Redesigning an antibody Fv against GTP pyrophosphokinase

Target, GTP pyrophosphokinase (possibly one domain of it): MTQNKVELAEKLSKESHQGQKYGPHDYFDYHIKGVVNSLIEHQFSEIYIITALLHDSVEDTPLTLDKIESIFGKEVRDAVDALTKRETETREEYLIRCSLNPIARVVKLHDAAFNAHNSHKENNQSRVDYYLQTMLAVSTAQDRLG

Starting antibody Fv, heavy and light chains each numbered sequentially: VH: QVQLQQSRAELARPGASVKMSCKASGYTFTSYDIQWVKQRPGQALEWIGYIIPKNGRTKNNQKFKDKATLTADKSSSTAYMQLSSLTSDDSAVYYCARYDGYLDYWGQGTTLTVSS VL: DIVLTQSPAILSVTPGDSVSLSCRASQSIYKILHWYQQRSHESPRLLITYATKLQSGIPSRFSGNGSGTDFTLNINSVETEDFGMYFCQQHLFYPITFGGGTKLEIK

The two are predicted to dock like this:
Amino acid sequence: MTQNKVELAEKLSKESHQGQKYGPHDYFDYHIKGVVNSLIEHQFSEIYIITALLHDSVEDTPLTLDKIESIFGKEVRDAVDALTKRETETREEYLIRCSLNPIARVVKLHDAAFNAHNSHKENNQSRVDYYLQTMLAVSTAQDRLG
Amino acid sequence: QVQLQQSRAELARPGASVKMSCKASGYTFTSYDIQWVKQRPGQALEWIGYIIPKNGRTKNNQKFKDKATLTADKSSSTAYMQLSSLTSDDSAVYYCARYDGYLDYWGQGTTLTVSS
Amino acid sequence: DIVLTQSPAILSVTPGDSVSLSCRASQSIYKILHWYQQRSHESPRLLITYATKLQSGIPSRFSGNGSGTDFTLNINSVETEDFGMYFCQQHLFYPITFGGGTKLEIK
């Protein structure tokens, strides 16, 4: 059952991001799979993989949290929700909320690391600094909450 | 009171094009997708495609790829569908609906009749 | 494409009867199955989401069950306002597809 769930999440993510670009690259093939591959290389389990596959889908595609919960359960739904910025949140509020979910925190760190690496390849230092600050904020958020 | 108000019935000749509208009110237009559905008498409902008003992205059912063009105008909270190269098979009622994982609010429908 | 097959095509009943409408999917769609009602000359109206979740404002005589490939819409004690068409709809994957419908008509 769980192996079918990763394949299902891949298909949903690819469908949701069809036609979307990350710079000159296909969004799914480059960005989503890049984050997923980073998690696999660091030996994170299936729930992190599924969450990473779906992490940008709700914000900019028709895929909904209720559909995710119906297929993958509440734990995945809550992690994807934590990774989905709300229009009423500041960036700081979002990163704190994201950091409080243990799955979302890990996925966000790998997402930010991917974006920082890509920005470095493009010689865009201000974006490198932006994503490094994201990683710092997520990593230290619980210390700041006490 | 979520409402989707569709444009009035259309009569068209084969080969022509028509553009119908779906005006949204009672909610934030950019927060939900608009889906379009075709209903011919005695036939199953067919999904045509969607538009995401927030960013303008669309997806069409492959059957309607060269038939239907979906657009949206955020300033008027209105989604549009243009049907091109009309034939008698395009005669149907066309609905727009708000999407939230399912189609929770539907417009009243626009009837298109294509005849020579 | 995921095909949804509804049966029966026509169901003739007297008010007060209880009925079950069937929807079968060509592959597992988990619980990603929604039910709509369409009265004559009206737009469809959402009844049930995710196979079982009754929508706000829909009478409790409506219920749904099922998962995987086999789904049922139940109407306990049909009322005169319930006559019309009923459609199931899936959105596991695009394209969104609908069943052919069941017409609930007065006997």

The structures here, and every effect described, were computed by prediction at the binding interface; none was measured.

Trial 1. Heavy-chain D100N/light-chain Y94S was evaluated for its effect on binding to the target, and the predicted call was neutral. The starting design stayed the current lead. Heavy-chain D100, in CDR-H3, made only slight contact with target T64, and N100 did the same. Light-chain Y94, in CDR-L3, packed against target E15 and held it with a backbone hydrogen bond. S94 kept that bond and swapped the packing for a side-chain hydrogen bond to E15. That exchange may be why little changed: serine is small, but it is polar enough to suit a glutamate.

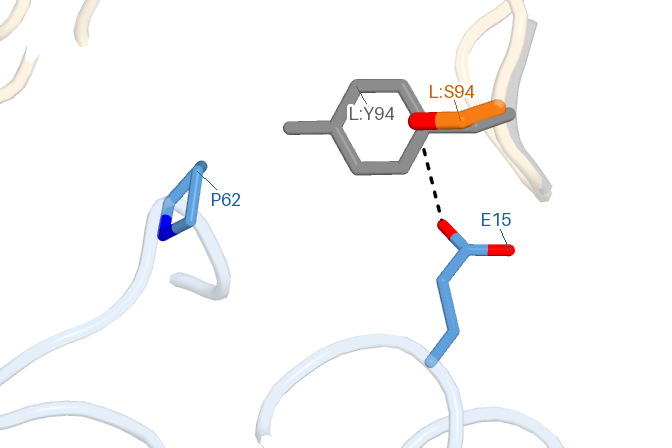
Light-chain Y94S beside target residues E15 and P62, with the old side chain in gray, the new one in orange and the target in blue. The close-ups each come from a single predicted structure, whose polar contacts are dashed; the text goes by what most predictions agree on, which may be fewer bonds.

Trial 2. The mutant bearing heavy-chain Y50R/light-chain L92S was predicted to underperform the current lead by a wide margin, so it was dropped. In the lead, heavy-chain Y50, in CDR-H2, packed on target P62, while light-chain L92, in CDR-L3, gave a backbone hydrogen bond to target K67. The mutant's binding pose was too uncertain for its new contacts to be read. Arginine lacks the aromatic ring that tyrosine set against the proline, which may have contributed, but the two mutations were not separated.

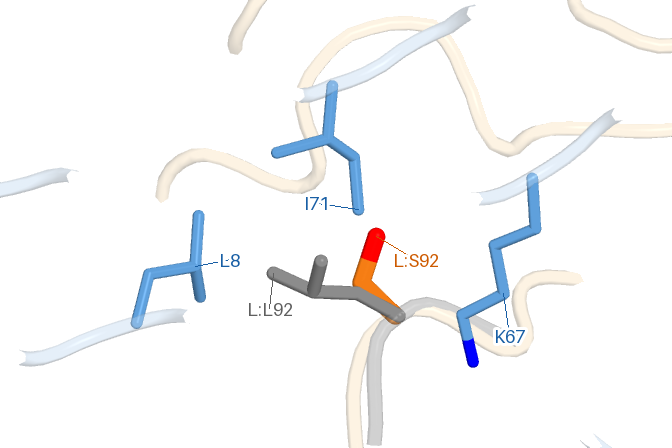
Light-chain L92S, laid onto the earlier design's pose, near target residues L8, K67 and I71.

Trial 3. Introducing light-chain Y30G/F93S was predicted to lower binding to the target sharply, and the lead did not change. Y30, in CDR-L1, had packed on target L8. F93, in CDR-L3, had covered target L8, K11, L12 and E15. Again the model could not settle on a pose, so no replacement contacts can be described. Glycine and serine remove most of the side-chain bulk at both positions, a likely reason for the loss, though how much each contributed is unknown.

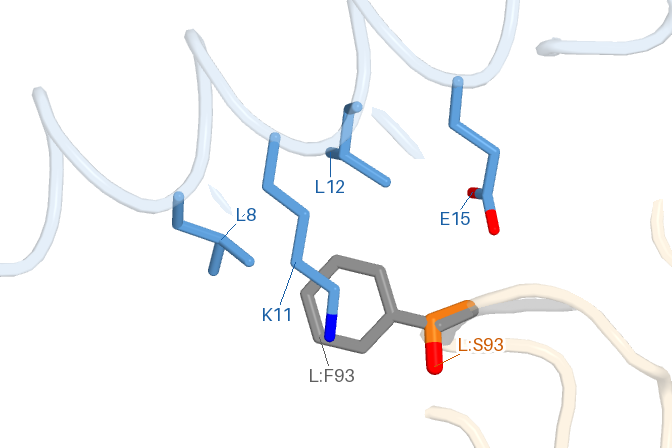
Light-chain F93S near target residues L8, K11, L12 and E15.

Trial 4. With light-chain H91D/P95T applied, binding to the target was presumably enhanced, and this mutant became the current lead. Both residues lie in CDR-L3. Position 91 kept its backbone hydrogen bond to target K67, and position 95 had no steady target contact before or after. Elsewhere, light-chain Y30 now packed on target K5, F93 added a backbone hydrogen bond to K67, and the Y94 side chain bonded to the backbone of L12. In exchange, heavy-chain D33 and I52 lost their packing on P62, and R57 lost a bond to the backbone of Q18. A negative charge near a lysine is a plausible benefit, but P95T came along with it and its share is unknown.

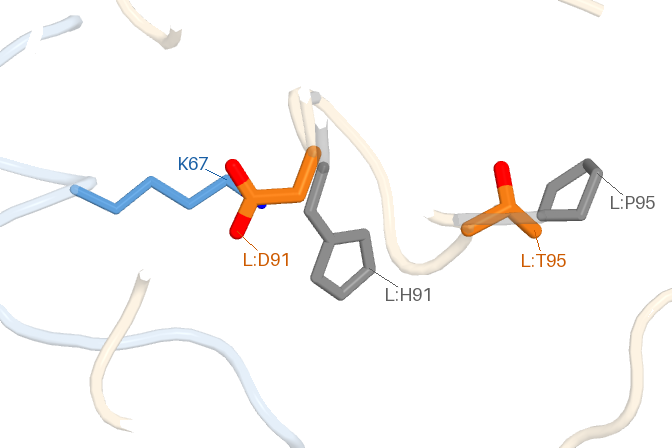
Light-chain H91D and P95T near target residue K67.

Trial 5. Light-chain Y50R/L92F was evaluated for its effect on binding to the target, and the predicted call was unfavorable. The H91D/P95T lead was retained. Y50, in CDR-L2, had packed across target D66, K67 and S70; R50 offered a salt bridge with D66 instead. F92 packed on target I71 but gave up the backbone hydrogen bond to K67. New salt bridges also formed between heavy-chain K59 and E15, and between light-chain D91 and K67. Those gains evidently did not compensate, perhaps because arginine could not replace the broad packing of the tyrosine ring.

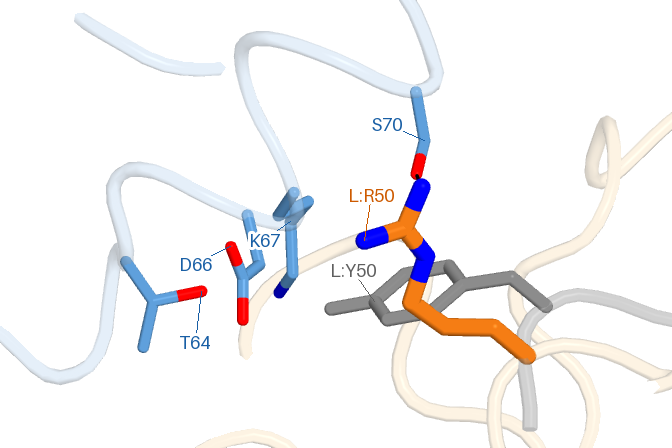
Light-chain Y50R near target residues T64, D66, K67 and S70.

Trial 6. The mutant bearing heavy-chain K59Q was predicted to perform like the current lead, which was kept. K59, in CDR-H2, had no steady target contact in this lead, and neither did Q59. That fits a neutral result, since removing the charge broke no modelled contact. Around it, heavy-chain D33 regained packing on P62, while light-chain L92 lost its backbone hydrogen bond to K67 and F93 its packing on E15.

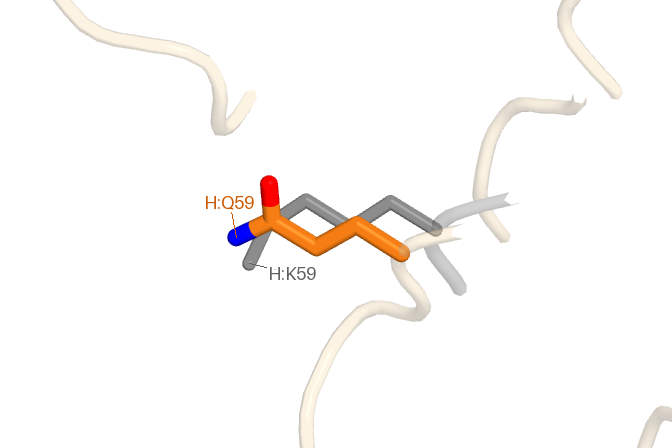
Heavy-chain K59Q, with no target residue close enough to be drawn.

Trial 7. Introducing heavy-chain I52V/light-chain Y30W was predicted to lower binding to the target, so the lead stood. I52, in CDR-H2, had packed on target T61; V52 made no steady contact. W30 packed on target K5 and L8, just as Y30 had. Light-chain Y94 also lost its packing on T61, though heavy-chain K54 gained a hydrogen bond to the backbone of E59. Valine is smaller than isoleucine and may fall short of T61. The contacts at position 30 explain nothing, so tryptophan's part remains open.

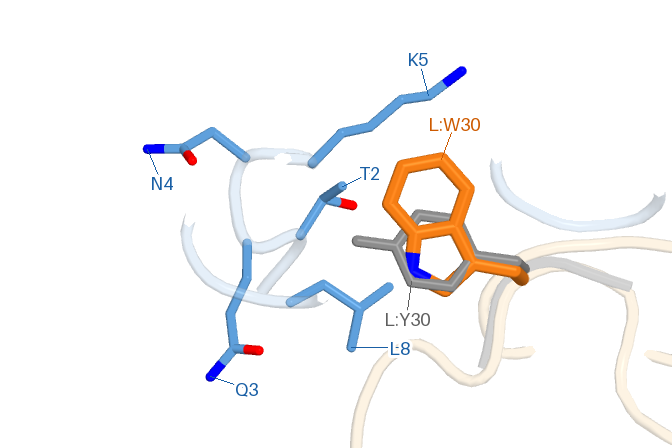
Light-chain Y30W near target residues T2, Q3, N4, K5 and L8.

Trial 8. With light-chain I32M/Y94L applied, binding to the target was presumably reduced, and the lead was unchanged. M32, in CDR-L1, packed on target K67 and I71 exactly as I32 had. L94 packed on S16, P62, L63 and K67, but lost Y94's contacts with L12, E15 and T61 and its hydrogen bonds to S16 and the L12 backbone. Leucine has no hydroxyl with which to make such bonds. Light-chain Y50 also lost its packing on K67. The contacts alone do not show which mutation was responsible.

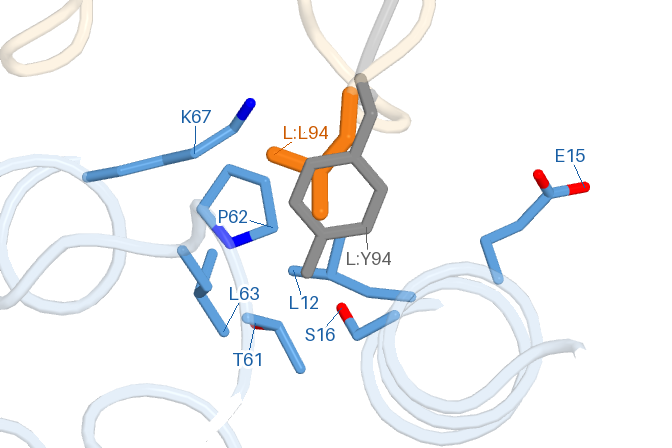
Light-chain Y94L, from the I32M/Y94L mutant, near target residues L12, E15, S16, T61, P62, L63 and K67.

Trial 9. Light-chain Y94L, now on its own, was evaluated for its effect on binding to the target, and the predicted call was neutral. The lead carried on. L94 packed on target S16, P62 and L63 and again lost the tyrosine's hydrogen bonds. Leucine's nonpolar side chain suits P62 and L63, which may offset that loss. Set beside the previous mutant, this result points to I32M as the likelier source of the decline there, despite its unchanged contacts.

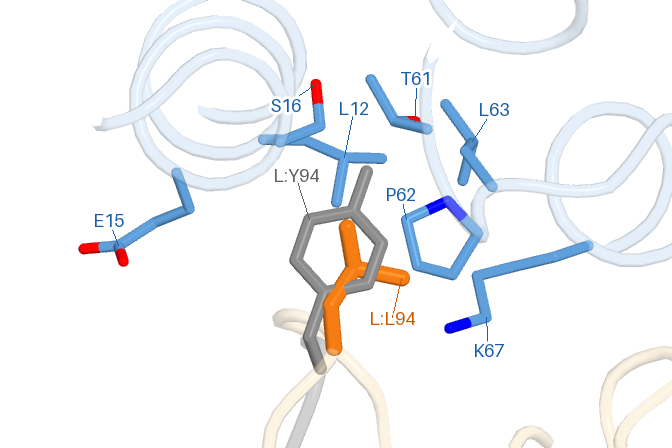
Light-chain Y94L alone, near target residues L12, E15, S16, T61, P62, L63 and K67.

Trial 10. The mutant bearing heavy-chain Y50D/R57G was predicted to underperform the current lead, and was not carried forward. Both positions are in CDR-H2. Y50 had packed on target P62, and the R57 side chain had bonded to the backbone of D60; neither replacement made a steady contact. Heavy-chain I52 also lost its packing on T61. A small charged aspartate is a poor substitute for an aromatic ring against proline, and glycine has no side chain to offer, so both may have contributed.

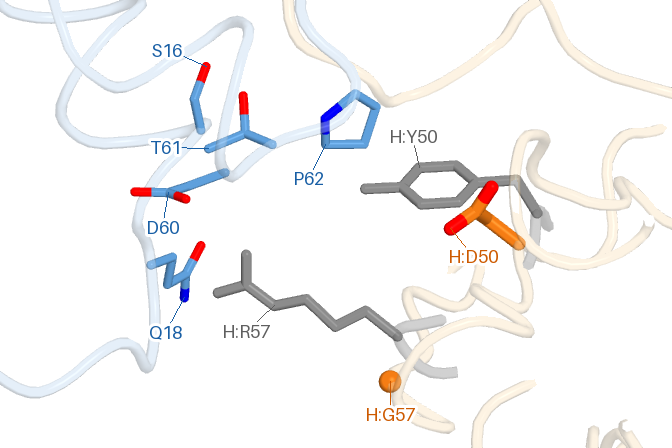
Heavy-chain Y50D and R57G near target residues S16, Q18, D60, T61 and P62.

Trial 11. Introducing heavy-chain I52P/light-chain Y50W was predicted to lower binding to the target sharply, leaving the lead in place. P52 lost the packing on target T61 that I52 had supplied. W50 kept the tyrosine's packing on D66, K67 and S70. Light-chain F93 lost its backbone hydrogen bond to K67, and Y94 its packing on T61. Proline's rigid ring may be unable to stand in for isoleucine's flexible side chain, but the contacts do not fully explain so large a drop.

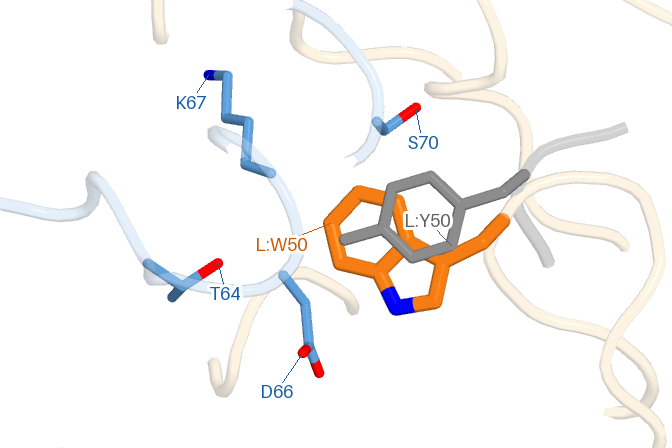
Light-chain Y50W near target residues T64, D66, K67 and S70.

Trial 12. With light-chain F93Q applied, binding to the target was presumably maintained, and the lead was kept. Q93 held on to packing with target L8 and L12 and the backbone hydrogen bond to K67, but gave up K11 and E15. Heavy-chain K59 gained a salt bridge with E15, while light-chain L92 lost its backbone bond to K67. Glutamine is probably long enough to preserve the essential part of the phenylalanine's packing.

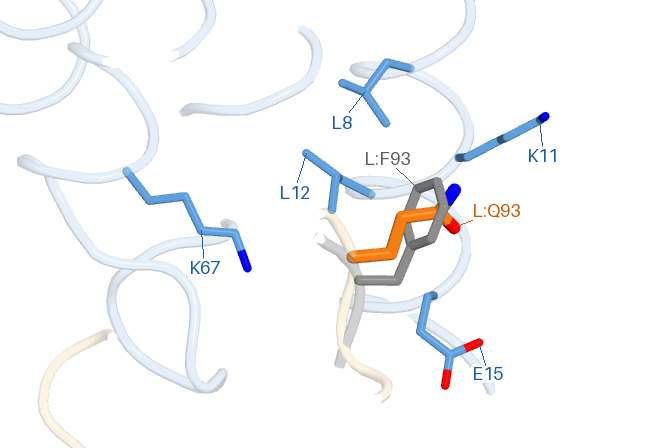
Light-chain F93Q near target residues L8, K11, L12, E15 and K67.

Trial 13. Light-chain Y30E was evaluated for its effect on binding to the target, and the predicted call was favorable. It joined H91D/P95T in a new current lead. Y30 had packed on target K5 and L8; E30 formed a salt bridge with K5 and packed on L8 and I71. The likely reason is charge: a glutamate complements the lysine better than a neutral tyrosine does. The gain outweighed lost contacts elsewhere, including F93's packing on E15.

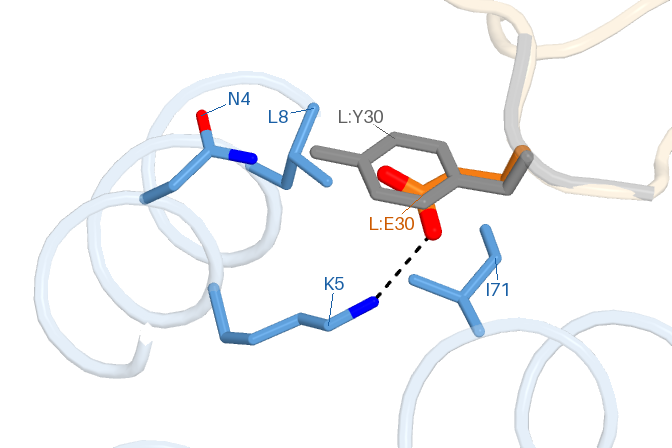
Light-chain Y30E near target residues N4, K5, L8 and I71.

Trial 14. The mutant bearing heavy-chain D33V/light-chain Y94L was predicted to outperform the current lead, and replaced it. V33, in CDR-H1, packed on target P62 as D33 had. L94 packed on L12, S16, P62 and L63, without the tyrosine's contacts with E15 and T61 or its hydrogen bond to S16. Heavy-chain N55 gained a bond to the backbone of D60, R57 packed on Q20, and K59 formed a salt bridge with E15. Nonpolar valine should suit proline better than a charged aspartate. Y94L alone had been neutral, which hints at D33V, but that test used an earlier lead.

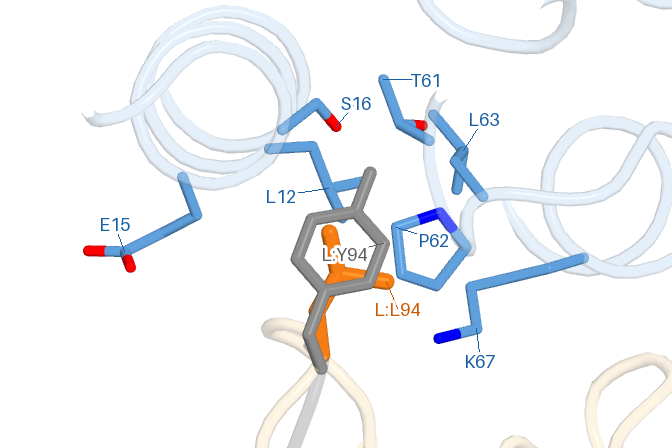
Light-chain Y94L, from the D33V/Y94L mutant, near target residues L12, E15, S16, T61, P62, L63 and K67.

This last mutant is the best overall, predicted to be far better than the start. It carries heavy-chain D33V and light-chain Y30E/H91D/Y94L/P95T.

Final antibody Fv, heavy and light chains: VH: QVQLQQSRAELARPGASVKMSCKASGYTFTSYVIQWVKQRPGQALEWIGYIIPKNGRTKNNQKFKDKATLTADKSSSTAYMQLSSLTSDDSAVYYCARYDGYLDYWGQGTTLTVSS VL: DIVLTQSPAILSVTPGDSVSLSCRASQSIEKILHWYQQRSHESPRLLITYATKLQSGIPSRFSGNGSGTDFTLNINSVETEDFGMYFCQQDLFLTITFGGGTKLEIK

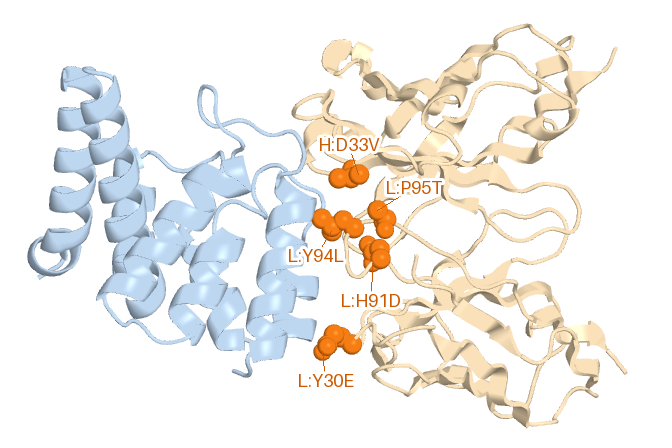
The whole final complex, with the target in pale blue, the binder in pale orange and the side chains that differ from the start as orange spheres.

What this target wants from a binder, as far as the predictions show, is a nonpolar and aromatic heavy-chain surface around P62 and T61, and a light chain that answers the target's lysines. On the heavy chain, they favor tyrosine at 50, isoleucine at 52 and probably valine at 33. Arginine or aspartate at 50, and valine or proline at 52, appeared only in losing pairs, so those warnings are reasonable but not isolated. K54, paired with D60, and Y99, packed on P62, were never varied. K59 tolerated glutamine when it was idle, but in the final design it pairs with E15, where a positive charge makes sense.

On the light chain, the clearest lesson is glutamate at 30, facing K5. Aspartate at 91 pairs with K67 in the final model, though its benefit arrived together with P95T. Position 50 favors a broad aromatic side chain over D66, K67 and S70; arginine there came with a loss. Position 93 needs enough length to cover L8 and L12, which phenylalanine and glutamine both provide. Position 94 is tolerant, and leucine suits P62 and L63. Isoleucine at 32 is best left alone. Above all, the predictions advise against stripping bulk from 30 and 93 together.